User: How can a binder grip a surface that mixes acidic loops, hydrophobic side chains and a strand's polar backbone? The target is a Mesorhizobium transport-associated OB type 2 domain-containing protein.

Target: MISAGAIVTVIGVPEDLKDDLPGDEMRTKELFLGCVGRKFEVVSVTNNSGTHLLELEVGEVFGEPAYMHSIWIEERYVSAVNPPAHEA

Starting nanobody: EVQLVESGGGLVQPGGSLTLSCAASGFSVSDYTMAWYRQAPGKKRELVAGIDTDGITTYMDSVKGRFTISRDNAKNSVYLQMNSLRAEDTAVYYCAAIVFLTGGAATYWGQGTLVTVSS

Here is the predicted structure of the unmutated complex.
Amino acid sequence: MISAGAIVTVIGVPEDLKDDLPGDEMRTKELFLGCVGRKFEVVSVTNNSGTHLLELEVGEVFGEPAYMHSIWIEERYVSAVNPPAHEA
Amino acid sequence: EVQLVESGGGLVQPGGSLTLSCAASGFSVSDYTMAWYRQAPGKKRELVAGIDTDGITTYMDSVKGRFTISRDNAKNSVYLQMNSLRAEDTAVYYCAAIVFLTGGAATYWGQGTLVTVSS
């Protein structure tokens, strides 16, 4: 389990971002997609009905201080900082 | 560009009152869940109060009956009325807009306004 203080790489985004975000005045799709491939420290973890959500501070995606924007993302969309071994 | 600008923080004695304001731009406050969070030194940011798109409010237990969140759609602003303030309420207060997704969320923060309650 990934815990607060861990460093993760974002490797995916929620499915409802991939298809359509009409009227995305908040630029939420852009924010999540901009996280992919980047590393963040996990600020907190919560259990939402059996699903672990990780809080990441991601404001740097828009060139802002990290705390200016947060995302909550499912554990399945991140990877621990240690990449898989070559045999994979 | 999405912006949230908090104001109204300051130094106040215990038992006093403050009204925090959050002026939003780049989006309509009526279309999103809006919230106030606070962060005291050495502590994690915590939810204080929220108001959803239907106007349903929620509060953390320690502020119920003392704090009131409200929204003024014409001014595109959100407020936190804080009464009966205690030293424990000392924190930086952040306005937030929340976009909910299936299995996730994004939160858009202001820069914060400091509230100091000193005895």

Expert: It has to cover hydrophobic groups while compensating polar ones for the water they lose. All structures and binding changes here are predictions, not measurements. Each step modifies the incumbent, the best design so far. Numbering runs sequentially along each chain, without an antibody scheme.

User: In CDR1, Ser28 only grazes target Glu25. What does Ser28Gly do?

Expert: Predicted binding is improved, and this becomes the incumbent. Glycine makes no lasting target contact, so contacts don't explain the gain.

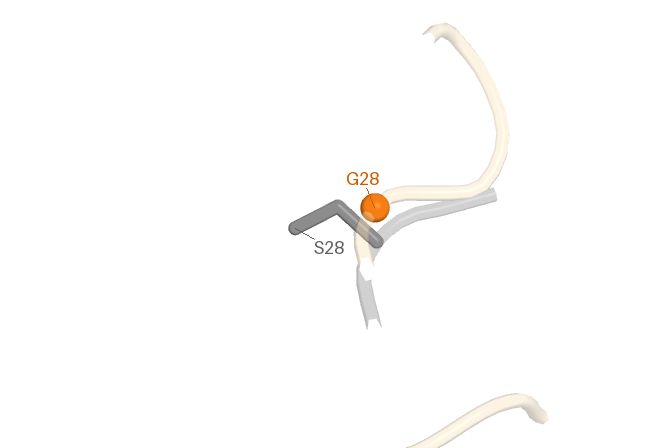
Ser28Gly, with no target residue near enough to draw; close-ups show old side chains gray, new ones orange and target residues blue. Dashes in these pictures mark polar contacts in a single prediction; the text counts only contacts that most of the models share.

User: And Thr102Phe/Ala106Arg in CDR3? Thr102's backbone hydrogen-bonds to target Asp16, while Ala106 brushes target Thr28, Leu31, Phe32, Ser70 and Ile71.

Expert: Predicted binding is essentially unchanged, so the incumbent stays. Phe102 keeps the backbone bond. Arg106 hydrogen-bonds to target Met26, Thr28 and His69, but binder Tyr108 loses its bonds to Met26 and Thr28, so gains and losses may cancel.

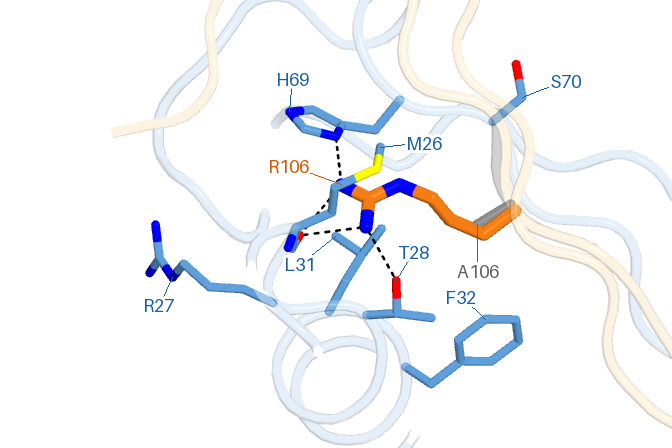
Ala106Arg among target Met26, Thr28, Leu31, Phe32 and His69.

User: What about Ala106Val, at that same lightly touching position?

Expert: It is predicted to bind far worse. Valine presses against target Phe32 and Ile71, and binder Arg45 loses its salt bridge to target Glu57. Since arginine is tolerated in the paired substitution, branching near the backbone is a likelier problem than size.

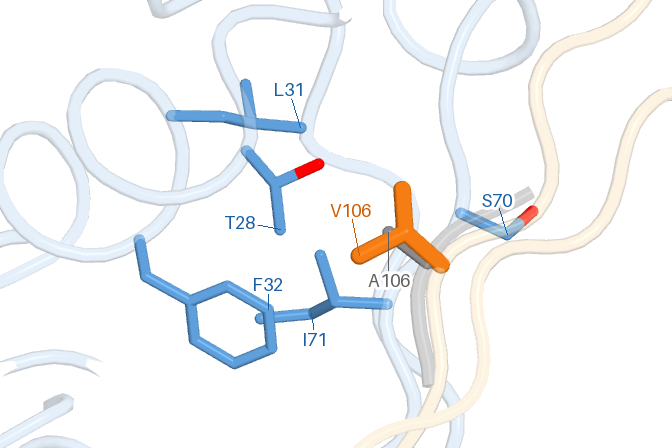
Ala106Val beside target Phe32 and Ile71.

User: Leu101 rests on target Asp16, Leu17 and Phe32. Ala105 lies against target Trp72, their backbones hydrogen-bonded. How does Leu101Val/Ala105Tyr fare?

Expert: Predicted binding is reduced. Val101 no longer reaches Asp16, while Tyr105 adds contact with target Leu53 and a hydrogen bond to Trp72. This step alone cannot apportion the loss.

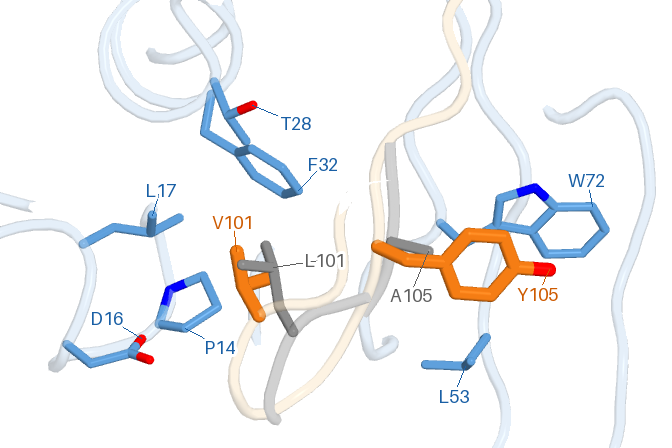
Leu101Val/Ala105Tyr with target Leu17, Phe32, Leu53 and Trp72.

User: And Ala105Tyr alone, against target Trp72?

Expert: Predicted binding falls sharply. Tyrosine again reaches target Leu53 and keeps the backbone pairing, so the contacts offer no clear cause. Accommodating the ring may strain the loop.

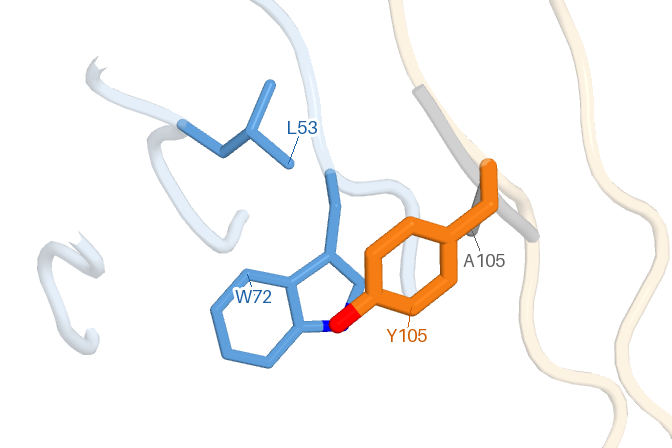
Ala105Tyr beside target Leu53 and Trp72.

User: Ala97 in CDR3 just reaches target Met26. What happens with Ala97Leu?

Expert: The design is predicted to bind much worse. Leucine lies against Met26, and binder Arg45 and Trp109 gain contacts with target Tyr67. The added bulk may shift how the nanobody sits.

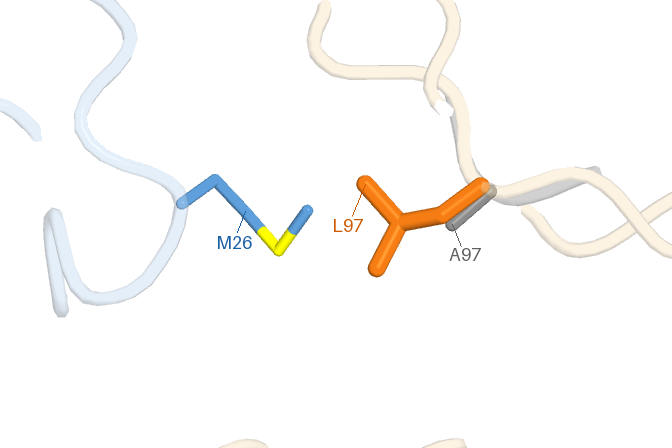
Ala97Leu beside target Met26.

User: Gly26 in CDR1 skims target Glu25. Does Gly26Ala matter?

Expert: Predicted binding is about the same, and the incumbent stands. Alanine also only skims Glu25, so its methyl probably has little to do.

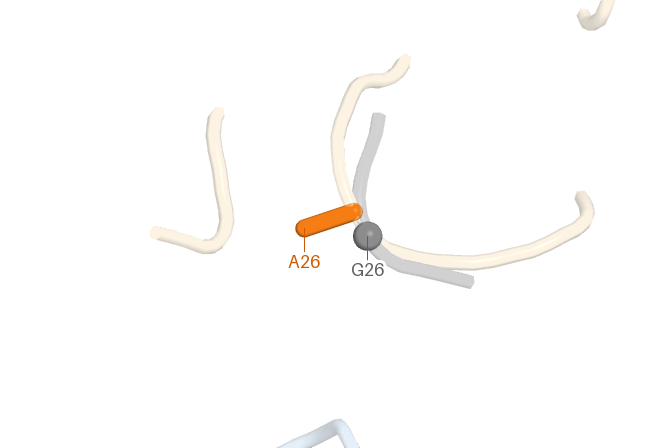
Gly26Ala, with no target residue near enough to draw.

User: Val99 in CDR3 sits against target Met26 and Thr28. What of Val99Gln?

Expert: It is predicted to bind worse. Glutamine hydrogen-bonds to Thr28 but leaves Met26, and binder Phe27 and Tyr32 lose their packing against target Glu25. The new bond apparently doesn't repay the lost packing.

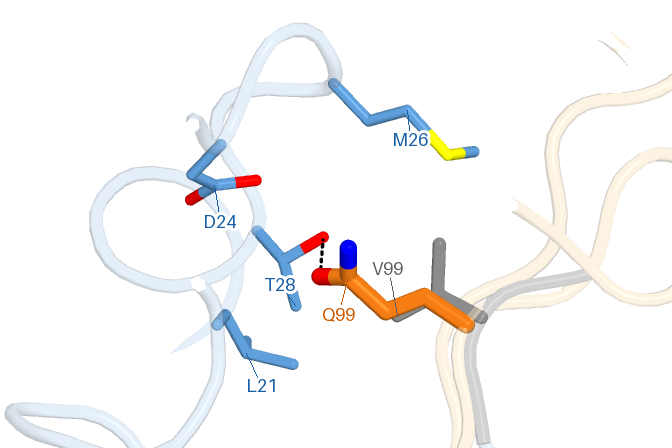
Val99Gln near target Met26 and Thr28.

User: How about Val99Tyr/Ala105Leu, changing that valine and the alanine on target Trp72?

Expert: Predicted binding is greatly reduced. Tyr99 touches target Thr28 but not Met26, and CDR1 again loses packing against target Glu25. Leu105 keeps alanine's contacts. Either substitution could be responsible.

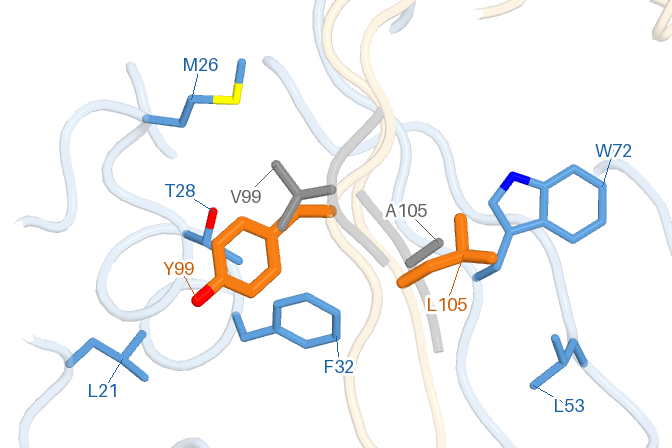
Val99Tyr/Ala105Leu with target Met26, Thr28 and Trp72.

User: Tyr108 in CDR3 contacts target Met26, Leu31 and His69, hydrogen-bonding to target Thr28 and the Met26 backbone. What does Tyr108Leu do?

Expert: It is predicted to bind far better, and joins Gly28 in the incumbent. Leucine keeps only the Met26 packing. Elsewhere, binder Tyr32 bonds to the backbone of target Glu25, and binder Arg45 gains a salt bridge with target Glu55. Perhaps the smaller side chain lets its neighbours settle, or spares the cost of burying a hydroxyl.

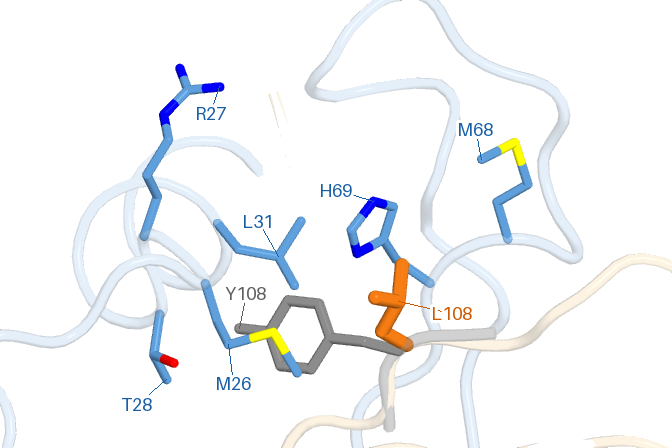
Tyr108Leu among target Met26, Thr28, Leu31 and His69.

User: Thr102 now bonds to target Asp16 through backbone and side chain, and Gly104 grazes target Trp72. What follows from Thr102Tyr/Gly104Met?

Expert: Predicted binding holds level, so neither is kept. Tyr102 lies on target Asp16 and Leu17, and Met104 reaches target Pro14, Phe32, Ile73, Glu74 and Tyr77. Losing glycine's backbone freedom might offset the added packing.

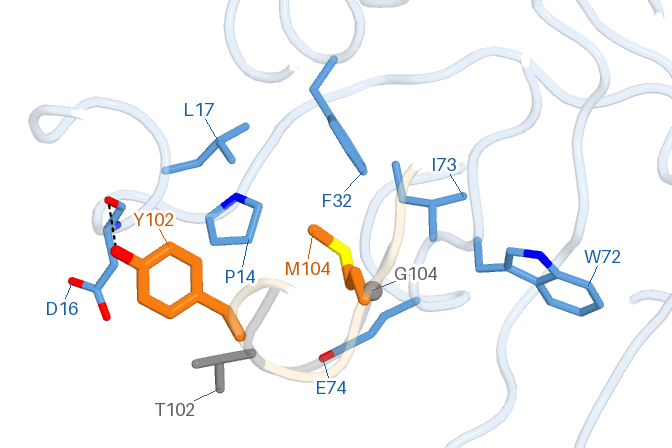
Thr102Tyr/Gly104Met with target Pro14, Asp16, Phe32 and Ile73.

User: Leu108 touches just target Met26. And Leu108Trp?

Expert: Predicted binding drops steeply. Tryptophan adds contacts with target Thr28, Leu31 and His69, but binder Tyr32 loses its bond to the target's Glu25 backbone. This resembles the tyrosine arrangement, suggesting that a large ring here disturbs neighbouring contacts.

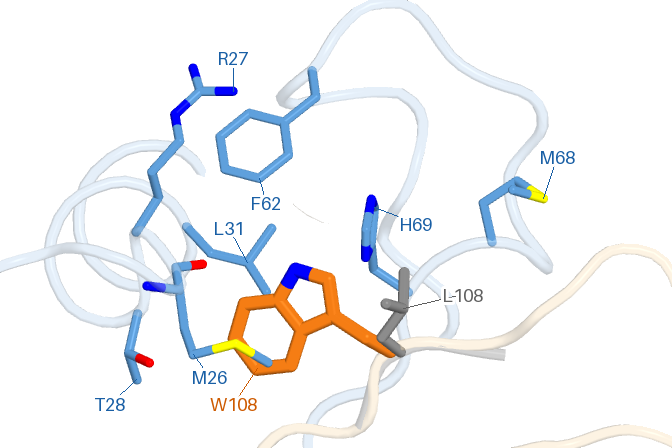
Leu108Trp among target Met26, Thr28, Leu31 and His69.

User: Gly28 has no stable target partner, and Thr107 pairs backbones with target Ser70. What about Gly28Thr/Thr107Tyr?

Expert: The pair is predicted to bind better and enters the incumbent alongside Leu108. Binder Thr28 bonds through its backbone to target Glu25, while Tyr107 keeps the pairing and leans on target Trp72. Aromatic packing plausibly helps, but neither substitution is tested alone.

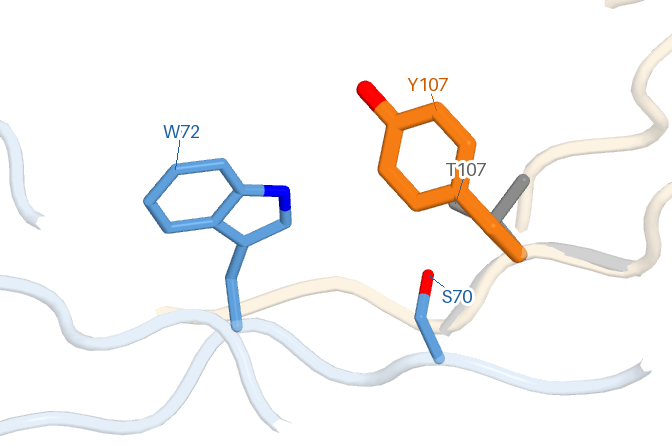
Thr107Tyr beside target Ser70 and Trp72.

User: Leu101 still meets target Asp16, Leu17 and Phe32. How does Leu101Val do by itself?

Expert: There is little change in predicted binding, so leucine stays. Valine keeps Phe32 and trades the others for target Pro14, suggesting that this patch accepts either aliphatic shape.

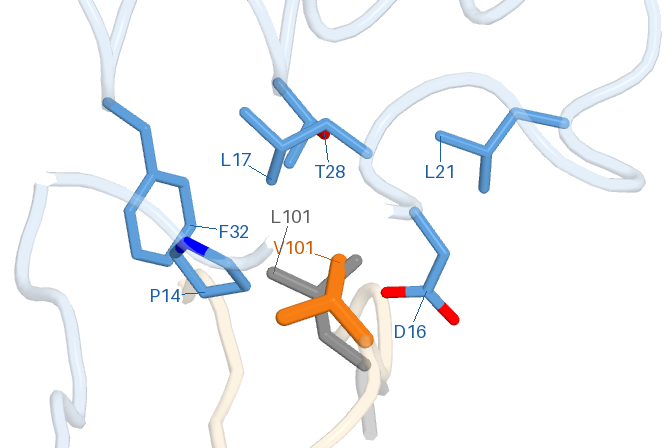
Leu101Val near target Pro14, Asp16, Leu17 and Phe32.

User: Tyr32 in CDR1 covers target Met26 and hydrogen-bonds to target Asp24 and the Glu25 and Met26 backbone. What does Tyr32Ala do?

Expert: Predicted binding is reduced. Alanine has no lasting target contact. Binder Phe27 now touches Met26, but probably cannot replace tyrosine's combination of ring and hydroxyl.

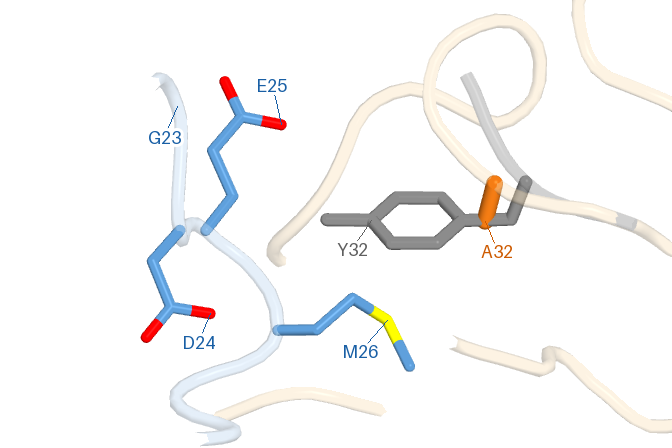
Tyr32Ala beside target Asp24, Glu25 and Met26.

User: Ala105 still lies on target Trp72, backbones paired. What does Ala105Tyr do in this incumbent?

Expert: It is again predicted to bind far worse. Tyrosine reaches target Leu53 and hydrogen-bonds to target Asn48, but binder Tyr32 loses its bonds to target Asp24 and Met26. Bulk here may disturb the wider fit.

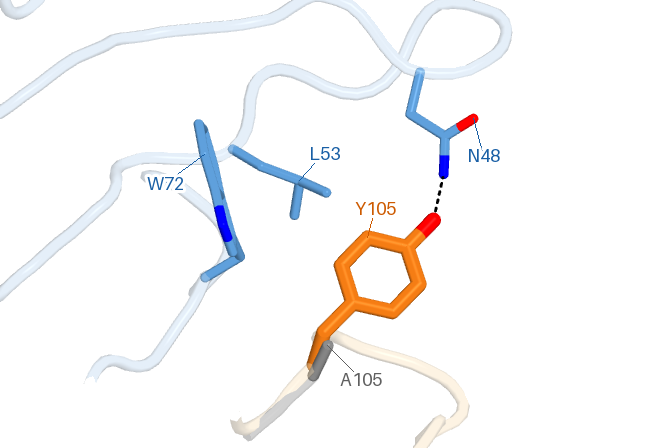
Ala105Tyr with target Asn48, Leu53 and Trp72.

User: Which design comes out best?

Expert: The incumbent carrying Ser28Thr/Thr107Tyr/Tyr108Leu. Its interface is confidently modelled, and it is predicted to bind far better than the start.

Final sequence: EVQLVESGGGLVQPGGSLTLSCAASGFTVSDYTMAWYRQAPGKKRELVAGIDTDGITTYMDSVKGRFTISRDNAKNSVYLQMNSLRAEDTAVYYCAAIVFLTGGAAYLWGQGTLVTVSS

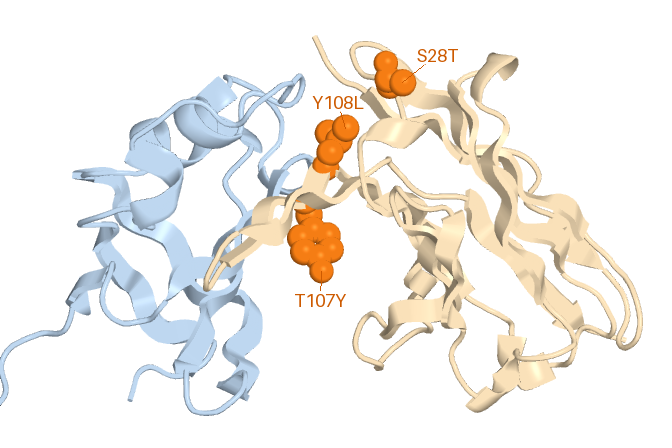
The final complex, target pale blue and binder pale orange, with the substituted side chains as orange spheres.

User: What does this target want from a binder?

Expert: The predictions favor backbone pairing from binder Ala105, Tyr107 and Trp109 to target Trp72, Ser70 and Met68. Around target Met26, they favor the binder's hydrogen-bonding Tyr32, small Ala97 and compact, hydrophobic Val99, with leucine rather than a large aromatic at 108. Binder position 101 takes leucine or valine against target Phe32, and the binder's Thr28 and Tyr107 are favored as a pair.

They disfavor tyrosine at binder position 105, valine at 106, leucine at 97, glutamine at 99 and alanine at 32. Extra contacts alone are a poor guide: several larger side chains touch more of the target while predicted binding stays level or falls.